The target was a DUF7674 domain-containing protein from Streptosporangiaceae.

Target sequence: MTYEDVVDRFVQEVPEFTSVWREHVADNGEVLPHVLFWHVTTFVLDAHERGDQKLVERCLDFLERALQSADVRVRELVGTSFVYSVGPWDSAVRDFIGTWPPLLREQAAHDGWQATEPRNKMR

Starting nanobody (VHH), numbered sequentially along the chain: EVQLVESGGGLVQPGGSLTLSCAASGFTVSRYHMAWYRQAPGKKRELVAFIFIPGFPVYMDSVKGRFTISRDNAKNSVYLQMNSLRAEDTAVYYCAAIDPRTGDESWGQGTLVTVSS

This is the structural model for those sequences.
């Protein structure tokens, strides 16, 4: 999996994303992988909110495999445009991130995710 | 209240340079994706440059190598350095702050850049 093929591979494995991809190309005249993978964030969060667990799992399984890529640009794409965009520091997504595959969860923890509510809240 | 104020637009000759500034108030730019868009008369608004929260920049091919987006979290500001300007760069340039989870956008009023002989 390389930076040059990661978008095409995602659309192939998650064909439900095709309309988002098509709109992105129509709007920009080109594929911008980091912007499109930020749209993967909103796509996954929307699927989670409506309870489409199988779609969420397919997306997260792909992203987990992308974090195993030898291409550092692919790992940065996932970490910067997807994981960071979820907002791992926010309690609203804490339980959702807790269900993620291990590499994605590790990346989220690097970006401020905590499995339990933080200590030292001000009184 | 969320506000974005662009400045630095003006008239410049082809091949010239401008620096656009975007000052944010009512929120912290470090928690948002930030972008510059532009709109030429009679055309739809288009993305120019996008900067992710950790500072990773993305450019449209038409401006790559000529424009540079940057973020200064201490000044709560975003910049667009525009070099080697062309007539087709003539547009109103808008700064936008984008919530990374919802995609909700806040926009400035824009600053006009005119590239003309």
């Amino acid at each position: 999996m390389t930076y040059e093929d990661v978008v095409d591979r995602f659309v192939q494995e998650v064909p439900e994303f095709t309309s988002v991809w098509r709109e992105h190309v129509a709007d920009n005249g080109e594929v911008l992988p980091h912007v499109l993978f930020w749209h993967v964030t909103t796509f996954v969060l929307d699927a989670h909110e409506r309870g489409d667990q199988k779609l969420v799992e397919r997306c997260l399984d792909f992203l987990e495999r992308a974090l195993q890529s030898a291409d550092v640009r692919v790992r940065e794409l996932v970490g910067t445009s997807f994981v960071y965009s979820v907002g791992p520091w926010d309690s609203a997504v804490r339980d959702f991130i807790g269900t993620w595959p291990p590499l994605l969860r590790e990346q989220a923890a690097h970006d401020g995710w905590q499995a339990t509510e933080p200590r030292n809240k001000m009184r | 209240e969320v506000q974005l104020v662009e400045s630095g637009g003006g008239l410049v000759q082809p091949g010239g340079s401008l620096t656009l500034s975007c000052a944010a108030s009512g929120f912290t730019v470090s928690r948002y994706h930030m972008a510059w868009y532009r709109q030429a008369p009679g055309k739809k608004r288009e993305l120019v440059a996008f900067i992710f929260i950790p500072g990773f920049p993305v450019y449209m091919d038409s401006v790559k190598g000529r424009f540079t987006i940057s973020r200064d979290n201490a000044k709560n500001s975003v910049y667009l350095q525009m070099n080697s300007l062309r007539a087709e760069d003539t547009a109103v340039y808008y700064c936008a702050a984008i919530d990374p989870r919802t995609g909700d956008e806040s926009w400035g009023q824009g600053t006009l850049v005119t590239v003309s002989s």

All structures and binding outcomes described here were computed by a structure prediction model, and none was measured experimentally.

The substitution R31N, in CDR1 of the nanobody, decreased predicted affinity. R31 had rested against the target's W89, whereas the variant could not be placed on the target with confidence. Arginine can lay its long side chain across an indole ring, and asparagine may have been too short to do so.

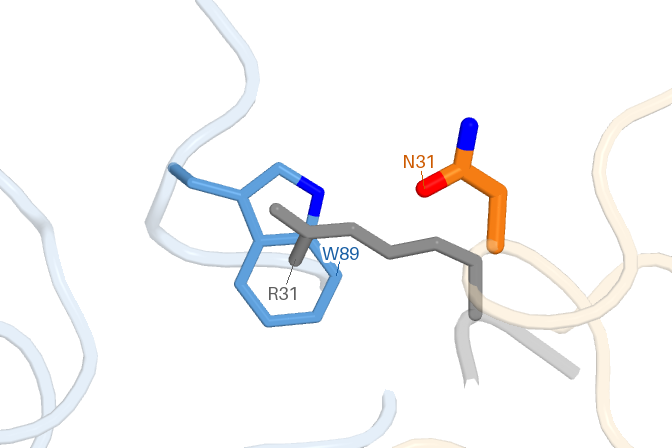
R31N beside target W89, with the old side chain in gray, the new one in orange and the target in blue. Each close-up shows one of several predicted models, with close polar atoms joined by dashes; a bond that most other predictions lack is treated as absent in the text.

R31E, at the same position, also weakened predicted binding. No reliable binding mode emerged to show what became of the contact with target W89. Since a neutral and an acidic replacement both fared worse, the loss of arginine's reach or positive charge was a plausible common cause.

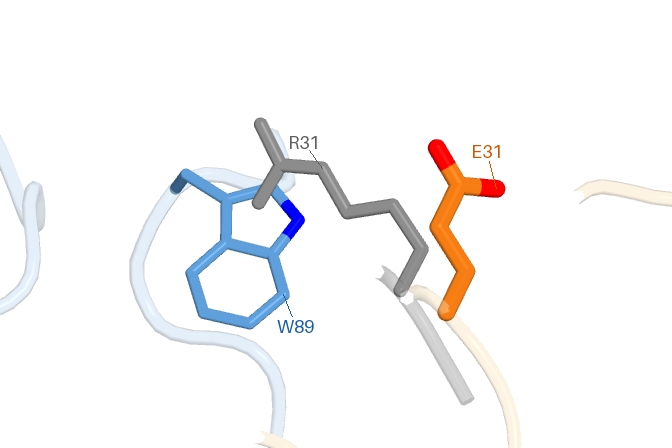
R31E shown with target W89.

In CDR3, P100W made the modelled interaction weaker. P100 had touched target S85 and formed a backbone hydrogen bond to target W38, but the variant's position was uncertain. Proline restricts the backbone, so its removal may have disturbed the loop shape behind these contacts.

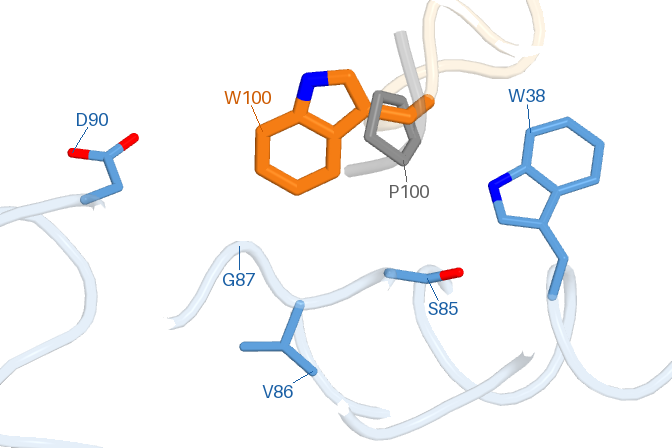
P100W among target residues W38, S85, V86, G87 and D90.

The CDR2 variant F56N was less likely to bind, by the model. F56 had lain against target H34, and with asparagine the complex was not confidently predicted. A small amide probably could not replace the broad surface of the aromatic ring.

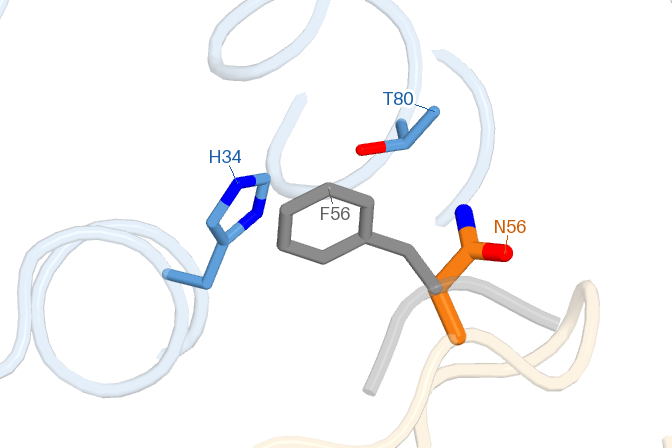
F56N with target H34 and T80.

Predicted affinity fell with I53V, also in CDR2. I53 had made nonpolar contact with target Y84. Valine is only one carbon smaller, which suggested that reach mattered here, although the variant gave no dependable structure in which to check this.

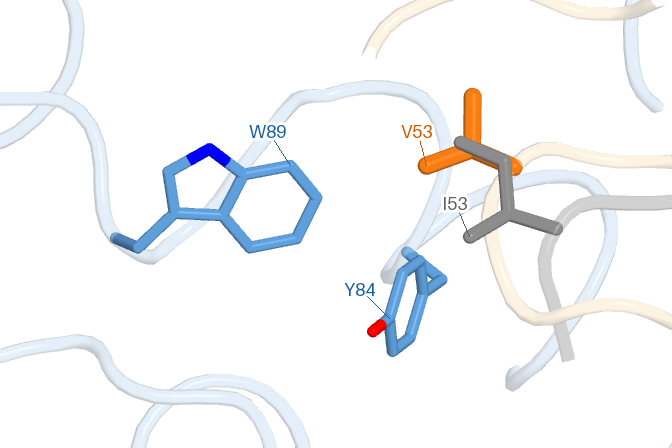
I53V with target Y84 and W89.

With R101L in CDR3, predicted binding was weaker. R101 had extended along L45 and V86 of the target and formed a salt bridge with its D90. The variant's placement was unresolved, but leucine offers no charge to pair with an aspartate, a likely reason for the decline.

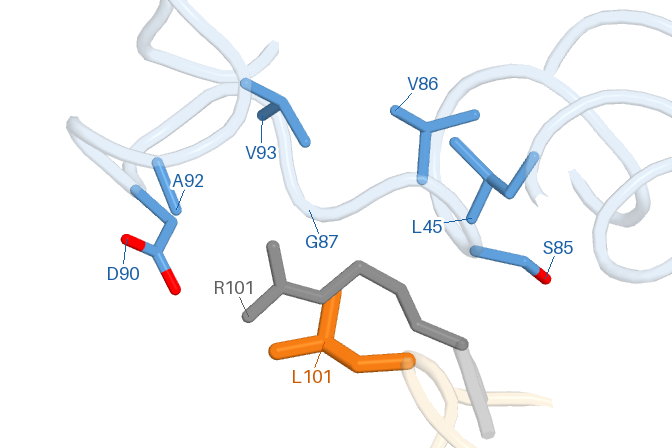
R101L overlaid on the parent's pose, with target residues including L45, V86, D90 and V93.

I98V, in CDR3, left predicted affinity about the same and was not carried forward. Valine met target W38 as isoleucine had, and the nanobody's F52 gained a contact with target T80. The position appeared to tolerate a smaller hydrophobic residue without benefiting from it.

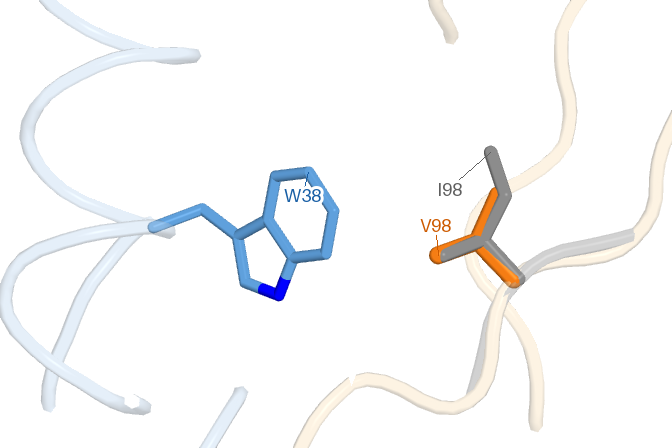
I98V beside target W38.

The modelled interaction weakened with R101Y. No trustworthy arrangement replaced the one in which arginine had engaged target L45, V86 and D90. Tyrosine is large and can donate a hydrogen bond, but like leucine it is uncharged, which again pointed to the salt bridge.

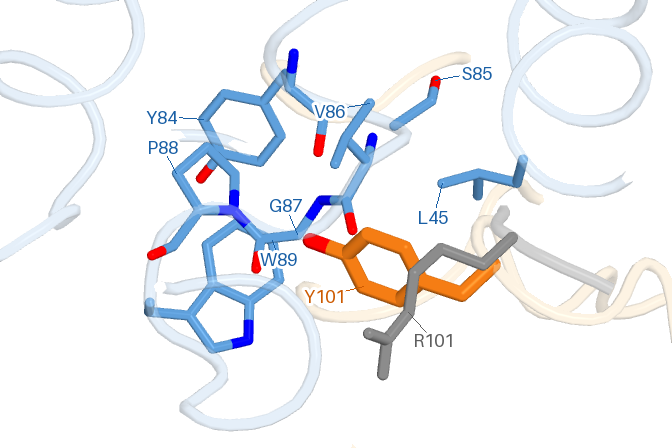
R101Y overlaid on the parent's pose, with target residues including L45, Y84, V86 and W89.

F50K, in CDR2, lowered predicted affinity. F50 had sat against a hydrophobic patch formed by target V35 and W38, and the model could not settle on a position for the variant. Burying a lysine there would presumably have stripped water from its charge without supplying an acidic partner.

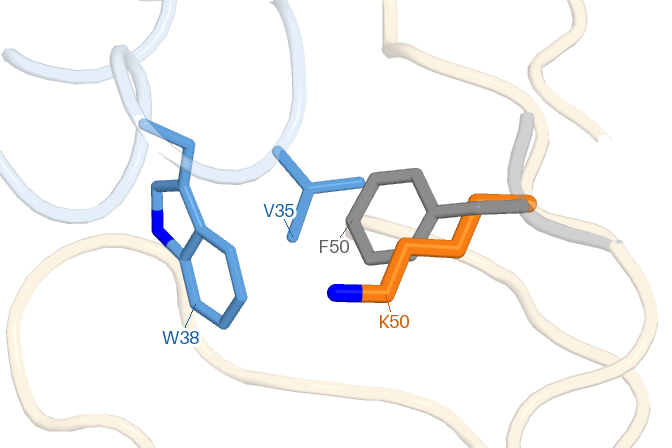
F50K overlaid on the parent's pose, with target V35 and W38.

V58E, in CDR2, made predicted binding much stronger. Valine had touched target L32 and H34. Glutamate kept those contacts, added P33 and formed hydrogen bonds to the target backbone at H34 and V35. These residues lay near the start of a helix, where exposed amide groups commonly welcome a carboxylate, and this probably explained the gain. Nearby, the nanobody's F52 exchanged target W38 for V35, and its F56 reached target E76. This variant became the parent sequence.

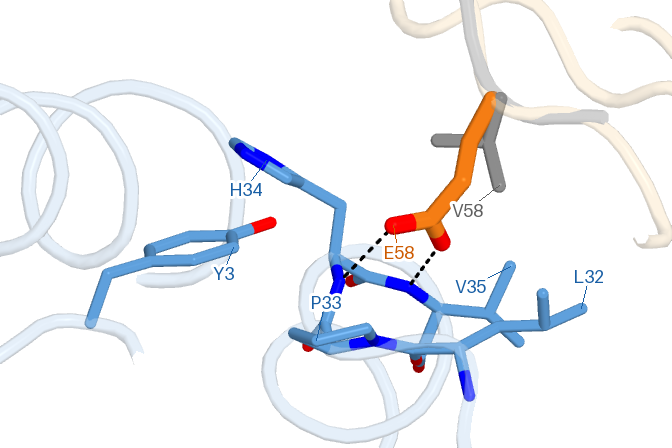
V58E with target Y3, L32, P33, H34 and V35.

Relative to the new parent sequence, Y59N in CDR2 sharply decreased predicted affinity. Y59 had only grazed target E30 and L32, yet the variant could not be positioned reliably. Such marginal contacts did not explain the loss, although the tyrosine may have supported the nanobody's own structure around E58.

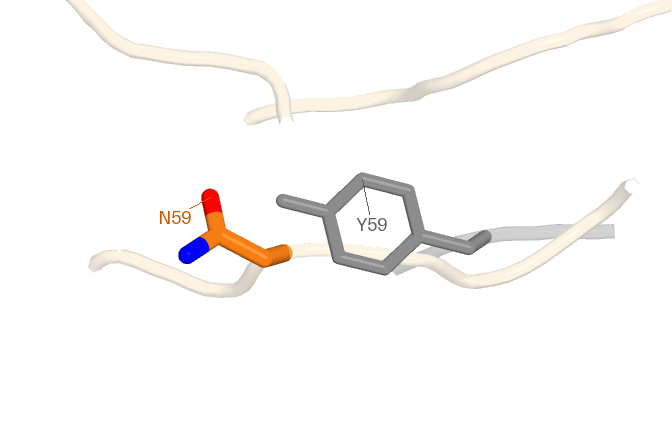
Y59N overlaid on the parent's pose, with no target residue near enough to be drawn.

By the model, the F50R variant was far less likely to bind. It lacked the ring that had covered target V35 and W38, and its binding mode was uncertain. Together with the lysine variant, it suggested that this patch favored a nonpolar partner over a positive charge.

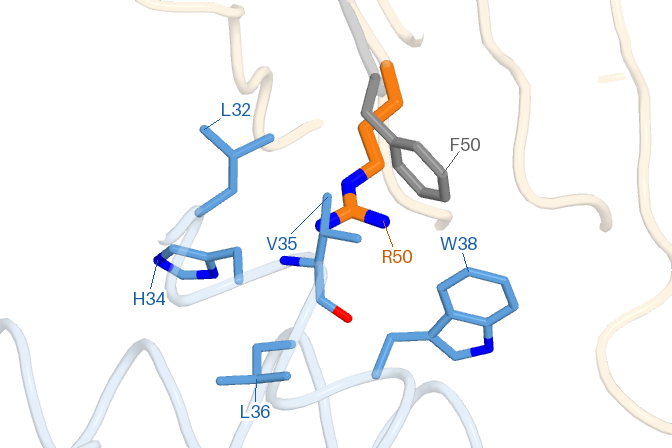
F50R overlaid on the parent's pose, with target L32, H34, V35, L36 and W38.

Predicted binding was essentially unchanged by D99G in CDR3. Aspartate and glycine each made only glancing contact with target W38, so the side chain seemed to contribute little to the interface. The parent sequence kept D99.

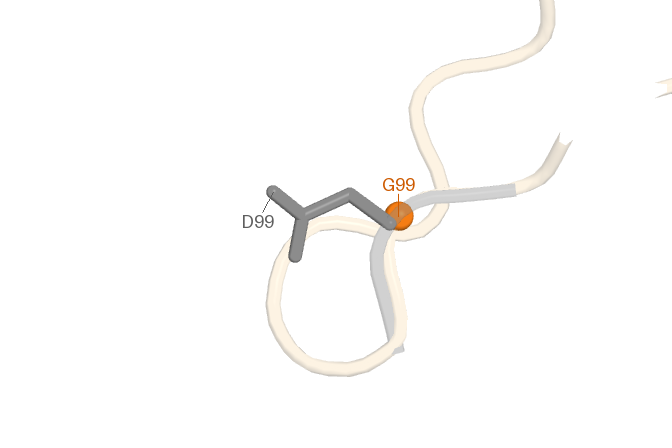
D99G, with no target residue near enough to be drawn.

F56L made the modelled interaction much weaker. In the parent sequence, F56 had contacted target H34, E76 and T80, of which leucine retained H34 and T80. Because asparagine had also fared worse here, the position appeared to need the span or flat face of the ring, with hydrophobicity alone being insufficient.

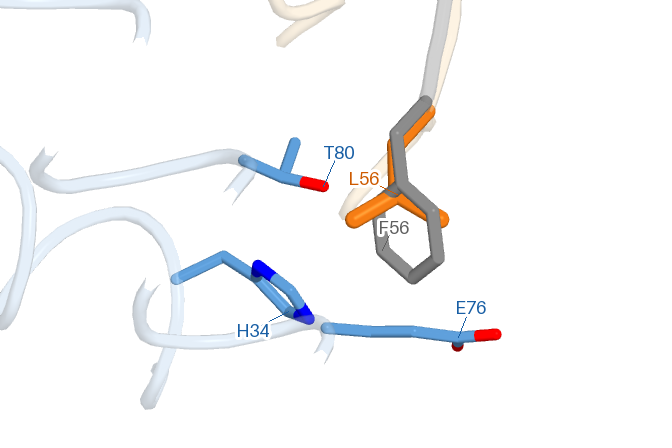
F56L with target H34, E76 and T80.

Predicted affinity increased with I98M in CDR3. Both side chains lay against target W38, so the contacts alone did not account for the difference. Valine had behaved like isoleucine, and both branch close to the backbone, whereas the longer, more flexible methionine may have fitted the indole better. M98 joined E58 in the parent sequence.

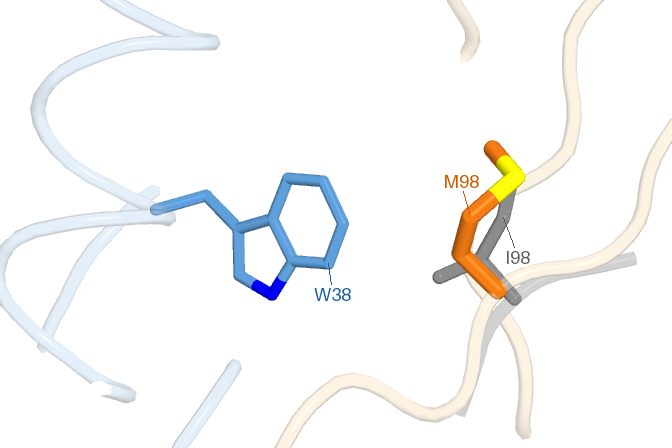
I98M beside target W38.

With P100V, predicted binding became much weaker. Valine still touched target S85, but the backbone hydrogen bond to target W38 disappeared. In CDR2, F52 gained contacts with target W38 and S81, while P54 lost one with target T80. As both a compact and a bulky replacement had been unfavorable, proline's hold on the backbone seemed more important than its size.

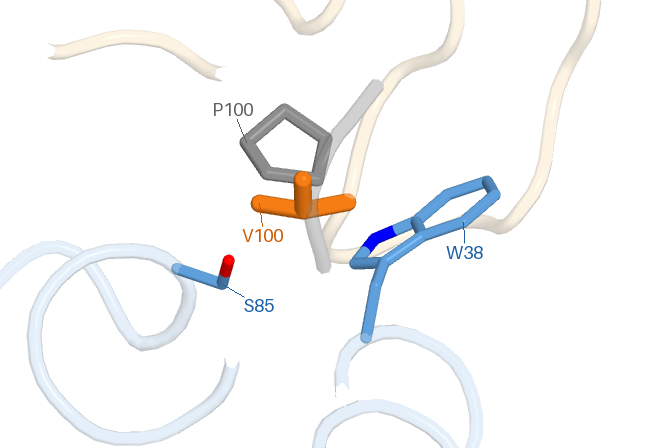
P100V with target W38 and S85.

P54N, in CDR2, strengthened the modelled interaction. Asparagine preserved proline's contacts with target T80 and Y84 and added a hydrogen bond to T80. Elsewhere, the nanobody's framework residue L47 met target L32, its F52 met target S81, and its I53 took over from R31 against target W89. The new hydrogen bond was a plausible source of the gain, though these adjustments may have contributed. The substitution was carried into the parent sequence.

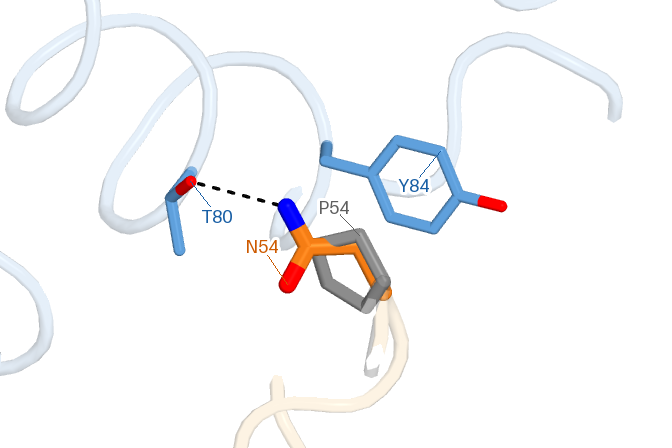
P54N with target T80 and Y84.

E58R caused a large decrease in predicted affinity. Glutamate had been hydrogen bonded to the target backbone at H34 and V35, and with arginine the model found no convincing complex. An arginine side chain cannot accept hydrogen bonds from backbone amides, and neither can valine, which supported the inference that this site favored an acceptor.

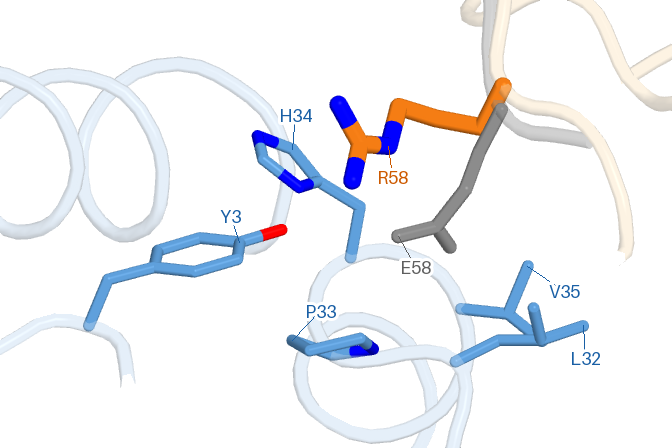
E58R overlaid on the parent's pose, with target Y3, L32, P33, H34 and V35.

The best design in the series combined P54N, V58E and I98M. Its predicted binding was much stronger than that of the starting nanobody, and its interface was modelled with confidence.

Final sequence: EVQLVESGGGLVQPGGSLTLSCAASGFTVSRYHMAWYRQAPGKKRELVAFIFINGFPEYMDSVKGRFTISRDNAKNSVYLQMNSLRAEDTAVYYCAAMDPRTGDESWGQGTLVTVSS

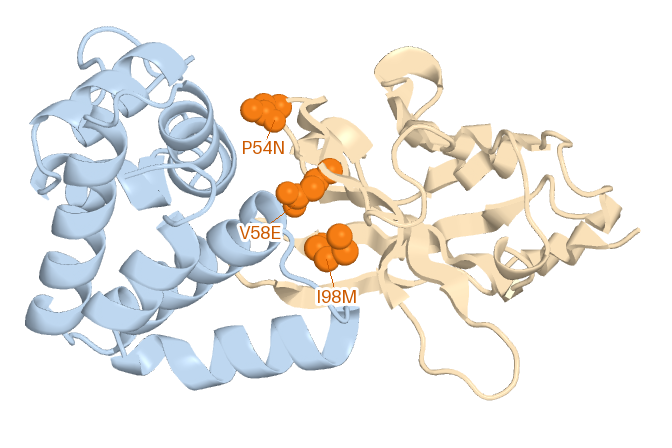
The final complex, with the target in pale blue, the nanobody in pale orange and the side chains changed by P54N, V58E and I98M as orange spheres.

Taken together, the predictions favored a binder that covered the target's V35 and W38 with nonpolar side chains and placed specific polar partners around them. On the nanobody, this meant phenylalanine at position 50 and a hydrophobic residue, preferably methionine, at 98. The largest gain came from glutamate at 58, facing the target backbone at H34 and V35. The model also preferred asparagine at 54 for target T80, arginine at 101 for target D90, an aromatic ring at 56 for target H34, E76 and T80, isoleucine at 53 for target Y84, and proline at 100 for the backbone bond to target W38. The nanobody's H33 and F52, with framework residues K44, L47, M60 and D61, also formed part of the final interface, but were never varied.

The predictions argued against a positive charge at nanobody positions 50 or 58, an uncharged residue at 101, smaller side chains at 53 or 56, and replacement of P100. They also favored keeping R31, although it was tested only while it still contacted target W89. Sparse contact was no guarantee that a position was free to change, since D99 could be replaced by glycine with little effect, whereas exchanging Y59 for asparagine greatly weakened predicted binding.